The target is a virulence factor domain-containing protein from an Actinomycetes bacterium, possibly a single domain of it. Its site is largely helical, with strands and loops alongside, and the binder is a nanobody. All structures and binding effects here are computed; none come from measurements.

Target sequence: MIRWRDIPAQVIARRGRDTARRLMPESFQEAIDAAAMVAGLTGSDEYAASFRTERRPCGEDLEAEAEAAYQRLLAEWTPEVLRAAVRSGGLREGGAG

Starting nanobody: QVQLVETGGGLVQAGGSLRLSCATSGFTVSKNVAGWYRQAPGKERELVASIFSSGRTNYADSVKGRFTISRDNAKNTISLEMNSLKPDDTAVYYCNIVDRFTGGKLNWGQGTQVTVSS

Backbone model:
Amino acid sequence: MIRWRDIPAQVIARRGRDTARRLMPESFQEAIDAAAMVAGLTGSDEYAASFRTERRPCGEDLEAEAEAAYQRLLAEWTPEVLRAAVRSGGLREGGAG
Amino acid sequence: QVQLVETGGGLVQAGGSLRLSCATSGFTVSKNVAGWYRQAPGKERELVASIFSSGRTNYADSVKGRFTISRDNAKNTISLEMNSLKPDDTAVYYCNIVDRFTGGKLNWGQGTQVTVSS
Repeated sequence: MIRWRDIPAQVIARRGRDTARRLMPESFQEAIDAAAMVAGLTGSDEYAASFRTERRPCGEDLEAEAEAAYQRLLAEWTPEVLRAAVRSGGLREGGAG
Repeated sequence: QVQLVETGGGLVQAGGSLRLSCATSGFTVSKNVAGWYRQAPGKERELVASIFSSGRTNYADSVKGRFTISRDNAKNTISLEMNSLKPDDTAVYYCNIVDRFTGGKLNWGQGTQVTVSS
């Protein structure tokens, strides 16, 4: 998975040269851009430095793996969760902290 | 293969105007964050302007009101219109683009010289 700070941007399932990809809806990109403004990370170099790649093992059906991960992220990242992350500058706080 | 090429630099008198252009290939400028940076001799490279996928722009204080960043999605180019140029604007100007599709990799052009004579 690729994210900007904590906000998901896309899911990539890869095996060798084969890939399956799901971009999160445009509202996620809008949230990422808004969060960058809140965090003051408005230079393109500072913005780029906040991207993270998270890797985990996946099964052989790349399209099914990508779709499943995409649907889990959609369910987790409701509009309310996205708005809270924007207000935090792209961070998903551990609630009590 | 991804490439960025700056054009439009040159020598101009103080008070004059220039328009820089950044031709991009392998990117979709409407989907990515892009920026212009500059580096004068003996100084650190600094942000001049950035444009986000939403179209929102940001400028360094030293250029606000004089410079305008824009993009042309049909031509896949990013431009910097520079007005009321001052000798302190003399630098090599670089465009860059953040490729969100490859994990946010920052890609730079090779730069174009802008020289502002007094």

Numbering is sequential along each chain, not by an antibody scheme. Mutated residues belong to the binder, and the residues they touch to the target. Each mutant is built on and compared with the template, the best design so far.

Problem: In the starting design, Arg56 (CDR2) packs against Met37. In CDR3, Arg100 hydrogen-bonds to Gln10 and Gln29 and touches Phe51, while Leu106 rests on Ser44 and Asp45. Is R56N+R100K+L106Y a downgrade?

Solution: Yes, a large predicted downgrade. No reliable pose emerges, so contacts cannot explain it.

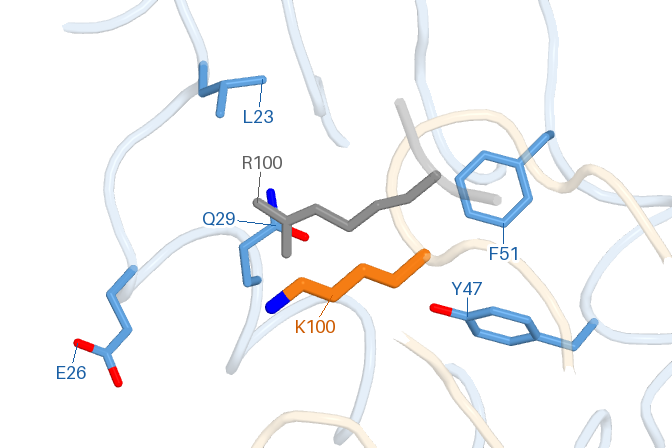
R100K near target Gln29 and Phe51, with the old side chain gray, the new one orange and target residues blue. Dashes in these pictures mark polar contacts in a single prediction; the description keeps to bonds found in a majority of the models.

Problem: Ser54 (CDR2) only grazes Asp33. Describe how S54Y+R100P+L106H, which also replaces Arg100 and Leu106, binds.

Solution: It is predicted to bind more weakly, and its placement is uncertain. Proline lacks both a backbone NH and arginine's polar tip, which may contribute.

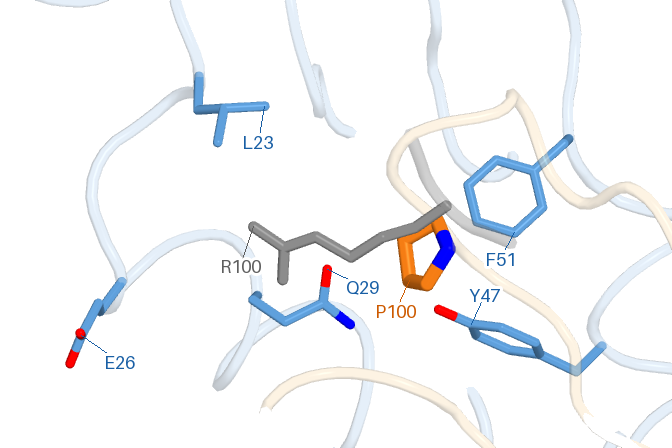
R100P near target Gln29 and Phe51.

Problem: Arg56 lies on Met37, and Thr102 (CDR3) has no steady partner. Is binding enhanced by R56F+T102S?

Solution: Yes, predicted binding is enhanced, and this becomes the template. Phe56 covers Met37 and Thr42, while Ser102 makes no lasting contact. An aromatic ring probably suits methionine better than a charged group does, though neither mutation is tested alone.

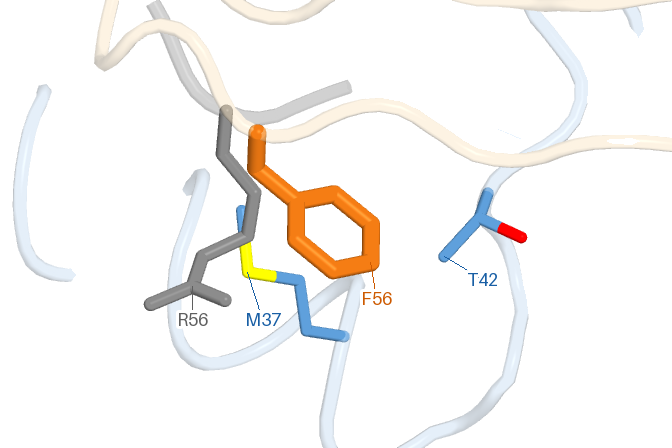
R56F with target Met37 and Thr42.

Problem: Ala34 (CDR1) brushes Ser44, Phe56 covers Met37 and Thr42, and Lys105 (CDR3) has no regular contact. Should A34V+F56R+K105G count as a downgrade?

Solution: Yes, a steep one in the prediction, without a dependable pose. The starting design accommodates Arg56, so the other mutations probably share responsibility.

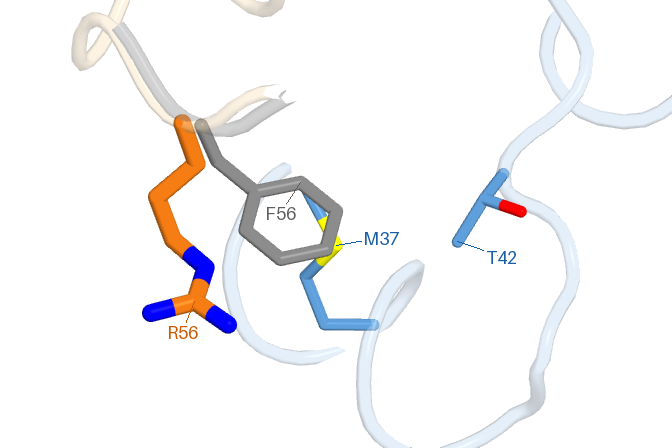
F56R with target Met37 and Thr42.

Problem: In CDR2, Ser53 hydrogen-bonds to Asp33, and Asn58 both bonds to and packs against Thr42. How does S53A+N58S bind?

Solution: Predicted binding is about the same, and the template stays. Ser58 keeps a hydrogen bond to Thr42, while Ala53 hardly reaches Asp33, suggesting that the Ser53 hydroxyl is dispensable.

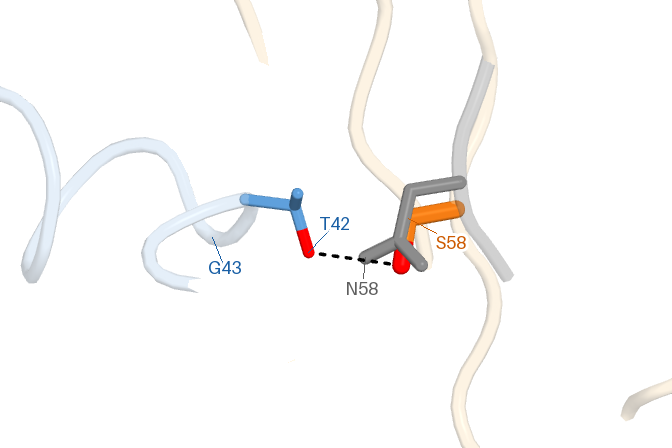
N58S with target Thr42 and Gly43.

Problem: Arg100 now forms a salt bridge with Glu26 and bonds to Gln29, and Leu106 touches Ser44, Asp45 and Ala48. Does F56M+R100L+L106K, which also removes the ring on Met37, enhance binding?

Solution: No, predicted binding is greatly diminished, and the complex is unresolved. Leucine cannot make arginine's polar contacts, one possible cause.

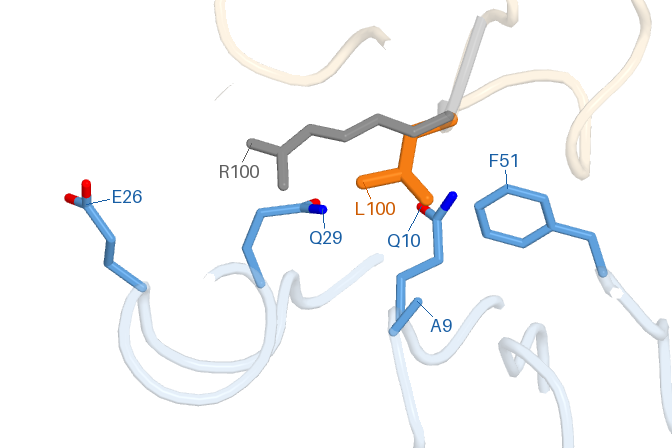
R100L near target Glu26 and Gln29.

Problem: Phe101 (CDR3) packs against Leu23 and bonds through its backbone to Gln10, while Leu106 lies by Asp45. Is F101S+L106P a downgrade?

Solution: Yes, a severe predicted downgrade, with no trustworthy pose. Serine offers Leu23 little nonpolar surface, and proline may distort the loop.

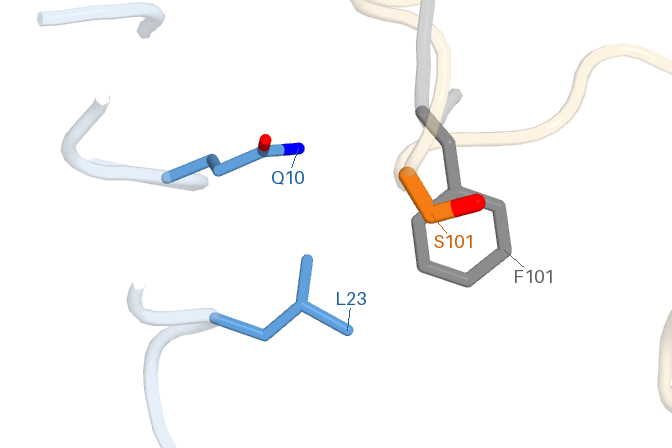
F101S with target Gln10 and Leu23.

Problem: Asn96 (CDR3) hydrogen-bonds to Ser44, and Arg100 pairs with Glu26. Describe the binding of N96Q+R100K.

Solution: It is expected to bind far more weakly, and cannot be placed with confidence. Both mutations preserve chemical class, so side-chain length and geometry may matter at one or both positions.

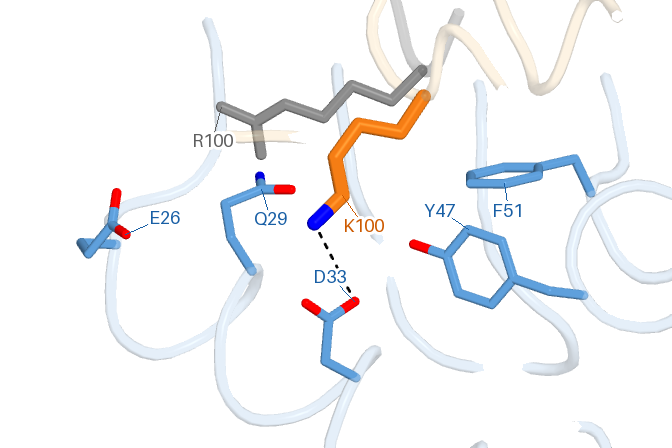
R100K near target Glu26 and Gln29.

Problem: Phe52 (CDR2) nestles among Asp33, Ala36, Met37, Thr42 and Tyr47, with Phe56 also on Met37 and Thr42. Is binding enhanced by F52L+F56I?

Solution: No, predicted binding is essentially unaltered, and the template stays. Leu52 gives up Ala36 and Ile56 gives up Thr42, while binder Ser53 gains Gln29. Aliphatic side chains apparently can also cover this patch.

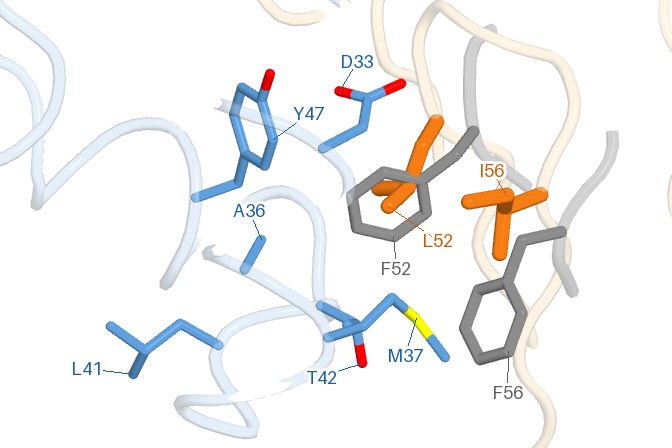
F52L+F56I with target Ala36, Met37, Thr42 and Tyr47.

Problem: Gly104 (CDR3) skims Ala48 and Phe51, Leu106 meets Asp45, and Phe56 meets Met37. Is F56L+G104M+L106E a downgrade?

Solution: Yes, a major predicted downgrade, lacking a credible pose. Repulsion between Glu106 and target Asp45 is plausible but unproven.

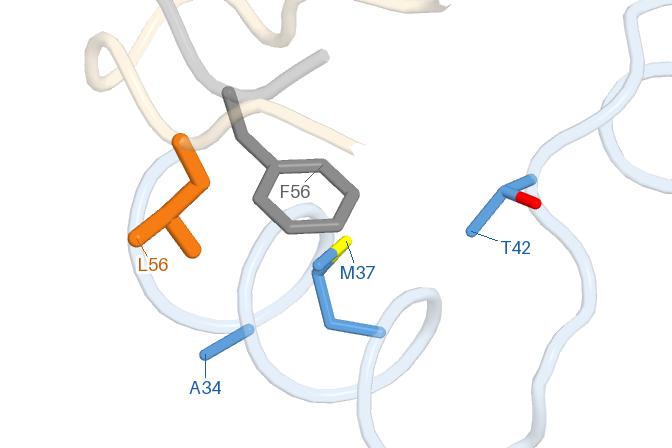
F56L with target Met37 and Thr42.

Problem: Ser50 (CDR2) hydrogen-bonds to the backbone of Thr42, a residue that Phe56 and Asn58 also touch. How does S50V+F56Y+N58Y bind?

Solution: Much more weakly, by prediction. Val50 packs against Gly43, Tyr56 against Met37 and Tyr58 against Thr42, but the hydrogen bonds to Thr42 vanish. Packing seems a poor substitute for them.

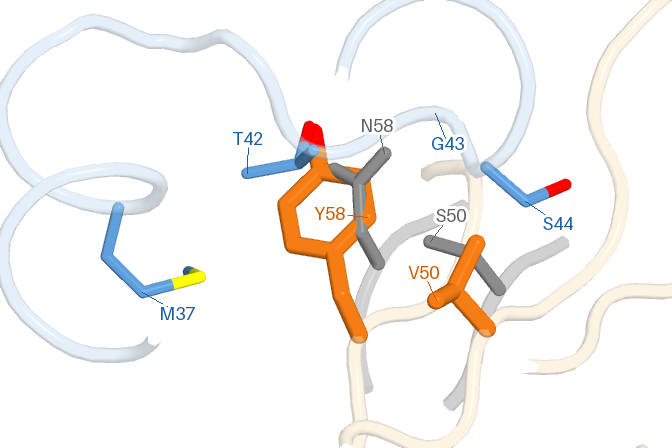
S50V+N58Y with target Thr42 and Gly43.

Problem: Ser50 bonds to the Thr42 backbone, and Phe56 spans Met37 and Thr42. Does S50F+F56V enhance binding?

Solution: No, computed binding is sharply diminished. Phe50 presses on Thr42, Gly43 and Ser44 without hydrogen-bonding, and Val56 reaches only Met37. As with Val50, a nonpolar group may leave the target's backbone unsatisfied.

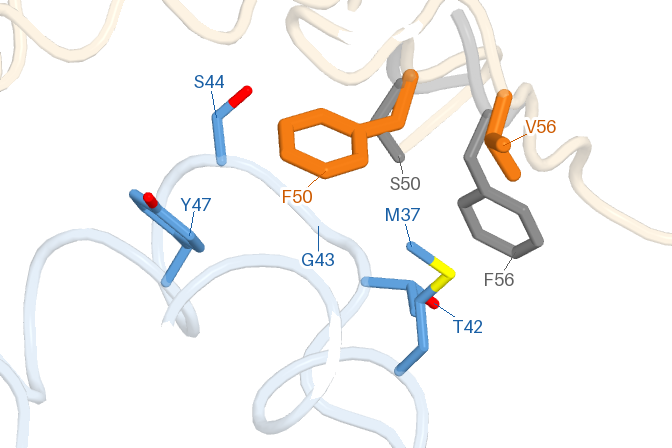
S50F+F56V with target Met37, Thr42, Gly43 and Ser44.

Problem: Asn96 bonds to Ser44, Phe101 engages Gln10 and Leu23, and Gly104 lies near Phe51. Is N96L+F101L+G104K a downgrade?

Solution: Yes, a predicted downgrade. Leu101 keeps the old contacts, Lys104 finds no steady partner, and Leu96 merely packs against Ser44 and Asp45. The pose shifts and binder Tyr37 loses its side-chain bond to Asp45, so weakened polar anchoring may be responsible.

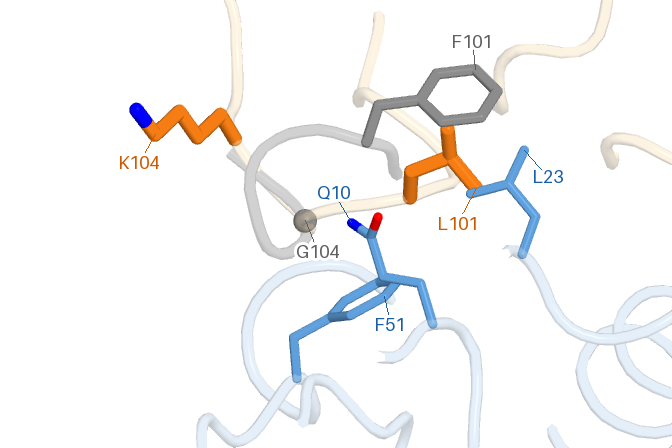
F101L+G104K with target Gln10, Leu23 and Phe51.

Problem: Asn58 bonds to Thr42, and Leu106 touches Ser44, Asp45 and Ala48. Describe how N58A+L106F binds.

Solution: It is modelled as binding far more weakly. Ala58 cannot hydrogen-bond to Thr42, Phe106 loses Ser44, and binder Phe56 slips off Thr42. New bonds from CDR2 to target Asp33 apparently fail to compensate.

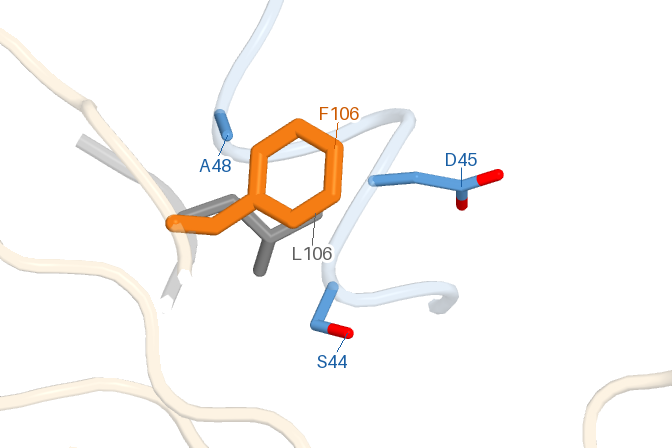
L106F with target Ser44, Asp45 and Ala48.

Problem: Phe56 covers Met37 and Thr42, and Arg100 engages Glu26 and Gln29. Is binding enhanced by F56M+R100H?

Solution: No, it is diminished in the prediction. Met56 trades Thr42 for Asp33. His100 bonds to Gln10, Gln29 and Tyr47 but leaves Glu26, which binder Lys31 picks up. The lost arginine or phenylalanine contacts may outweigh these gains.

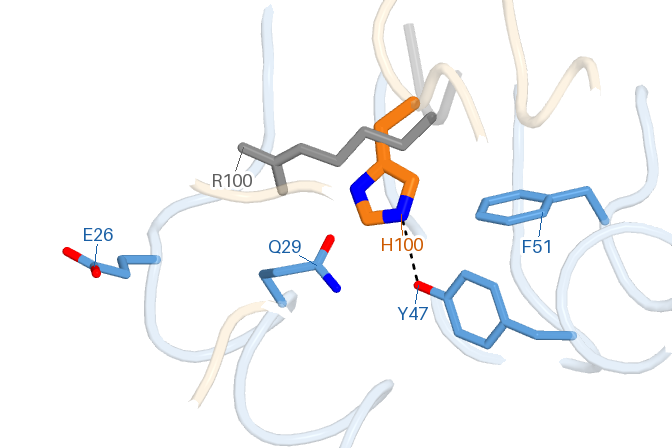
R100H with target Glu26, Gln29 and Tyr47.

Problem: Ser53 bonds to Asp33, Val98 (CDR3) packs against Ser44, Tyr47 and Ala48, and Gly104 grazes Phe51. Is S53A+V98L+G104A a downgrade?

Solution: Yes, a predicted downgrade. Leu98 exchanges Ser44 for Phe51, Ala104 also meets Phe51, and binder Phe56 loses Thr42. Since Ala53 is tolerated alongside Ser58, the added CDR3 bulk is the likelier cause.

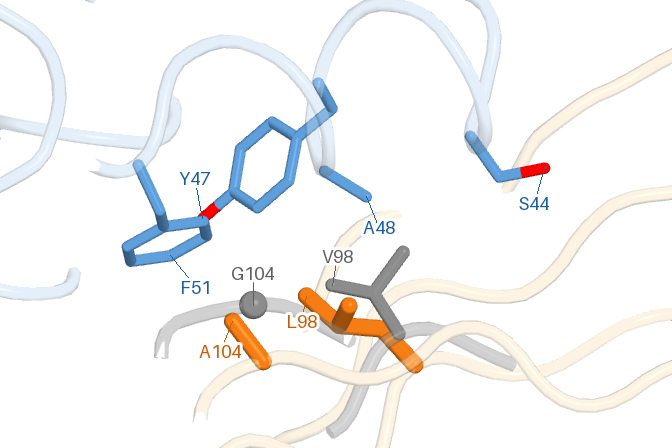
V98L+G104A with target Ser44, Tyr47, Ala48 and Phe51.

Problem: Phe101 touches Gln10 and Leu23, Gly104 skims Ala48 and Phe51, and Lys105 has no steady partner. How does F101Y+G104E+K105F bind?

Solution: It is predicted to bind much more tightly and becomes the template. Tyr101 keeps its backbone bond and packs against Gln10, Leu23 and Gln29. Phe105 reaches Ala48, while Glu104 makes no lasting contact. Binder Ser50 now bonds to the Ser44 backbone, and binder Tyr37 loses its bonds to Asp45. Broader aromatic packing may explain the gain, but no mutation is isolated.

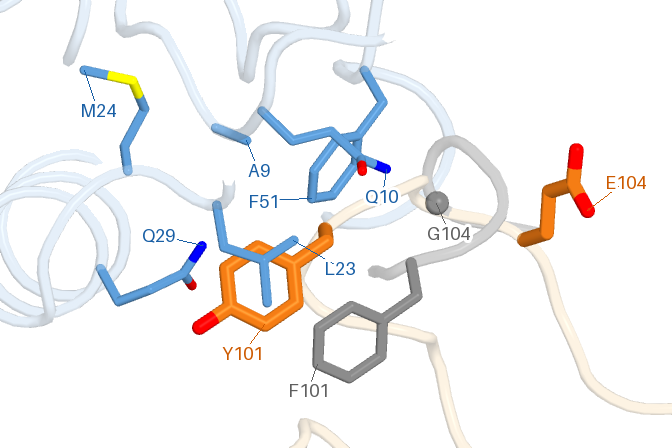
F101Y+G104E with target Gln10, Leu23, Gln29 and Phe51.

Problem: Gly35 (CDR1) barely reaches Ser44, Asn58 bonds to Thr42, and Arg100 pairs with Glu26. Does G35H+N58S+R100Y enhance binding?

Solution: No, predicted binding falls greatly, and no convincing pose remains. Ser58 is tolerated in S53A+N58S, so crowding by His35 or the missing salt bridge is more suspect.

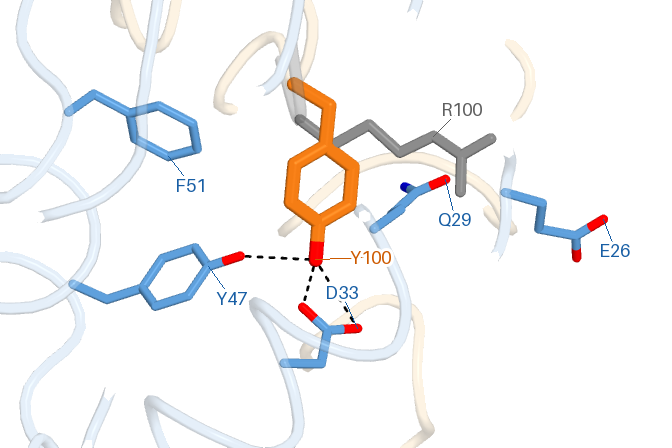
R100Y near target Glu26 and Gln29.

The best design carries R56F+F101Y+T102S+G104E+K105F. Its interface is confidently modelled, and its predicted binding is far better than that of the start.

Final nanobody: QVQLVETGGGLVQAGGSLRLSCATSGFTVSKNVAGWYRQAPGKERELVASIFSSGFTNYADSVKGRFTISRDNAKNTISLEMNSLKPDDTAVYYCNIVDRYSGEFLNWGQGTQVTVSS

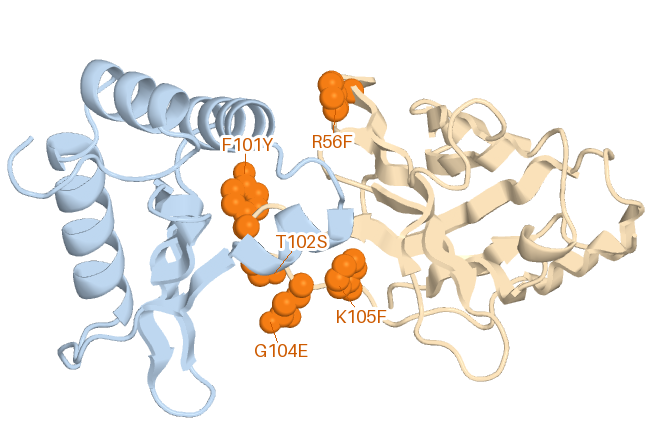
The final complex, with the target pale blue, the binder pale orange and side chains that differ from the start as orange spheres.

For this target, the predictions favor hydrophobic side chains at binder positions 52 and 56, over target Met37, Thr42 and Tyr47; phenylalanines serve, and a leucine and isoleucine pair does about as well. They favor small hydrogen-bonding residues at 50 and 58, facing the target's Thr42 to Ser44 stretch. In CDR3, they favor compact Val98 against target Tyr47 and Ala48, Arg100 against Glu26 and Gln29, and the aromatic pair Tyr101 and Phe105 against Leu23 and Ala48, respectively.

The predictions argue against nonpolar residues at binder position 50, losing the hydrogen bond at 58, and replacing Asn96, Arg100 or Leu106. Every mutant altering these positions in those ways fares worse, although each also carries other mutations.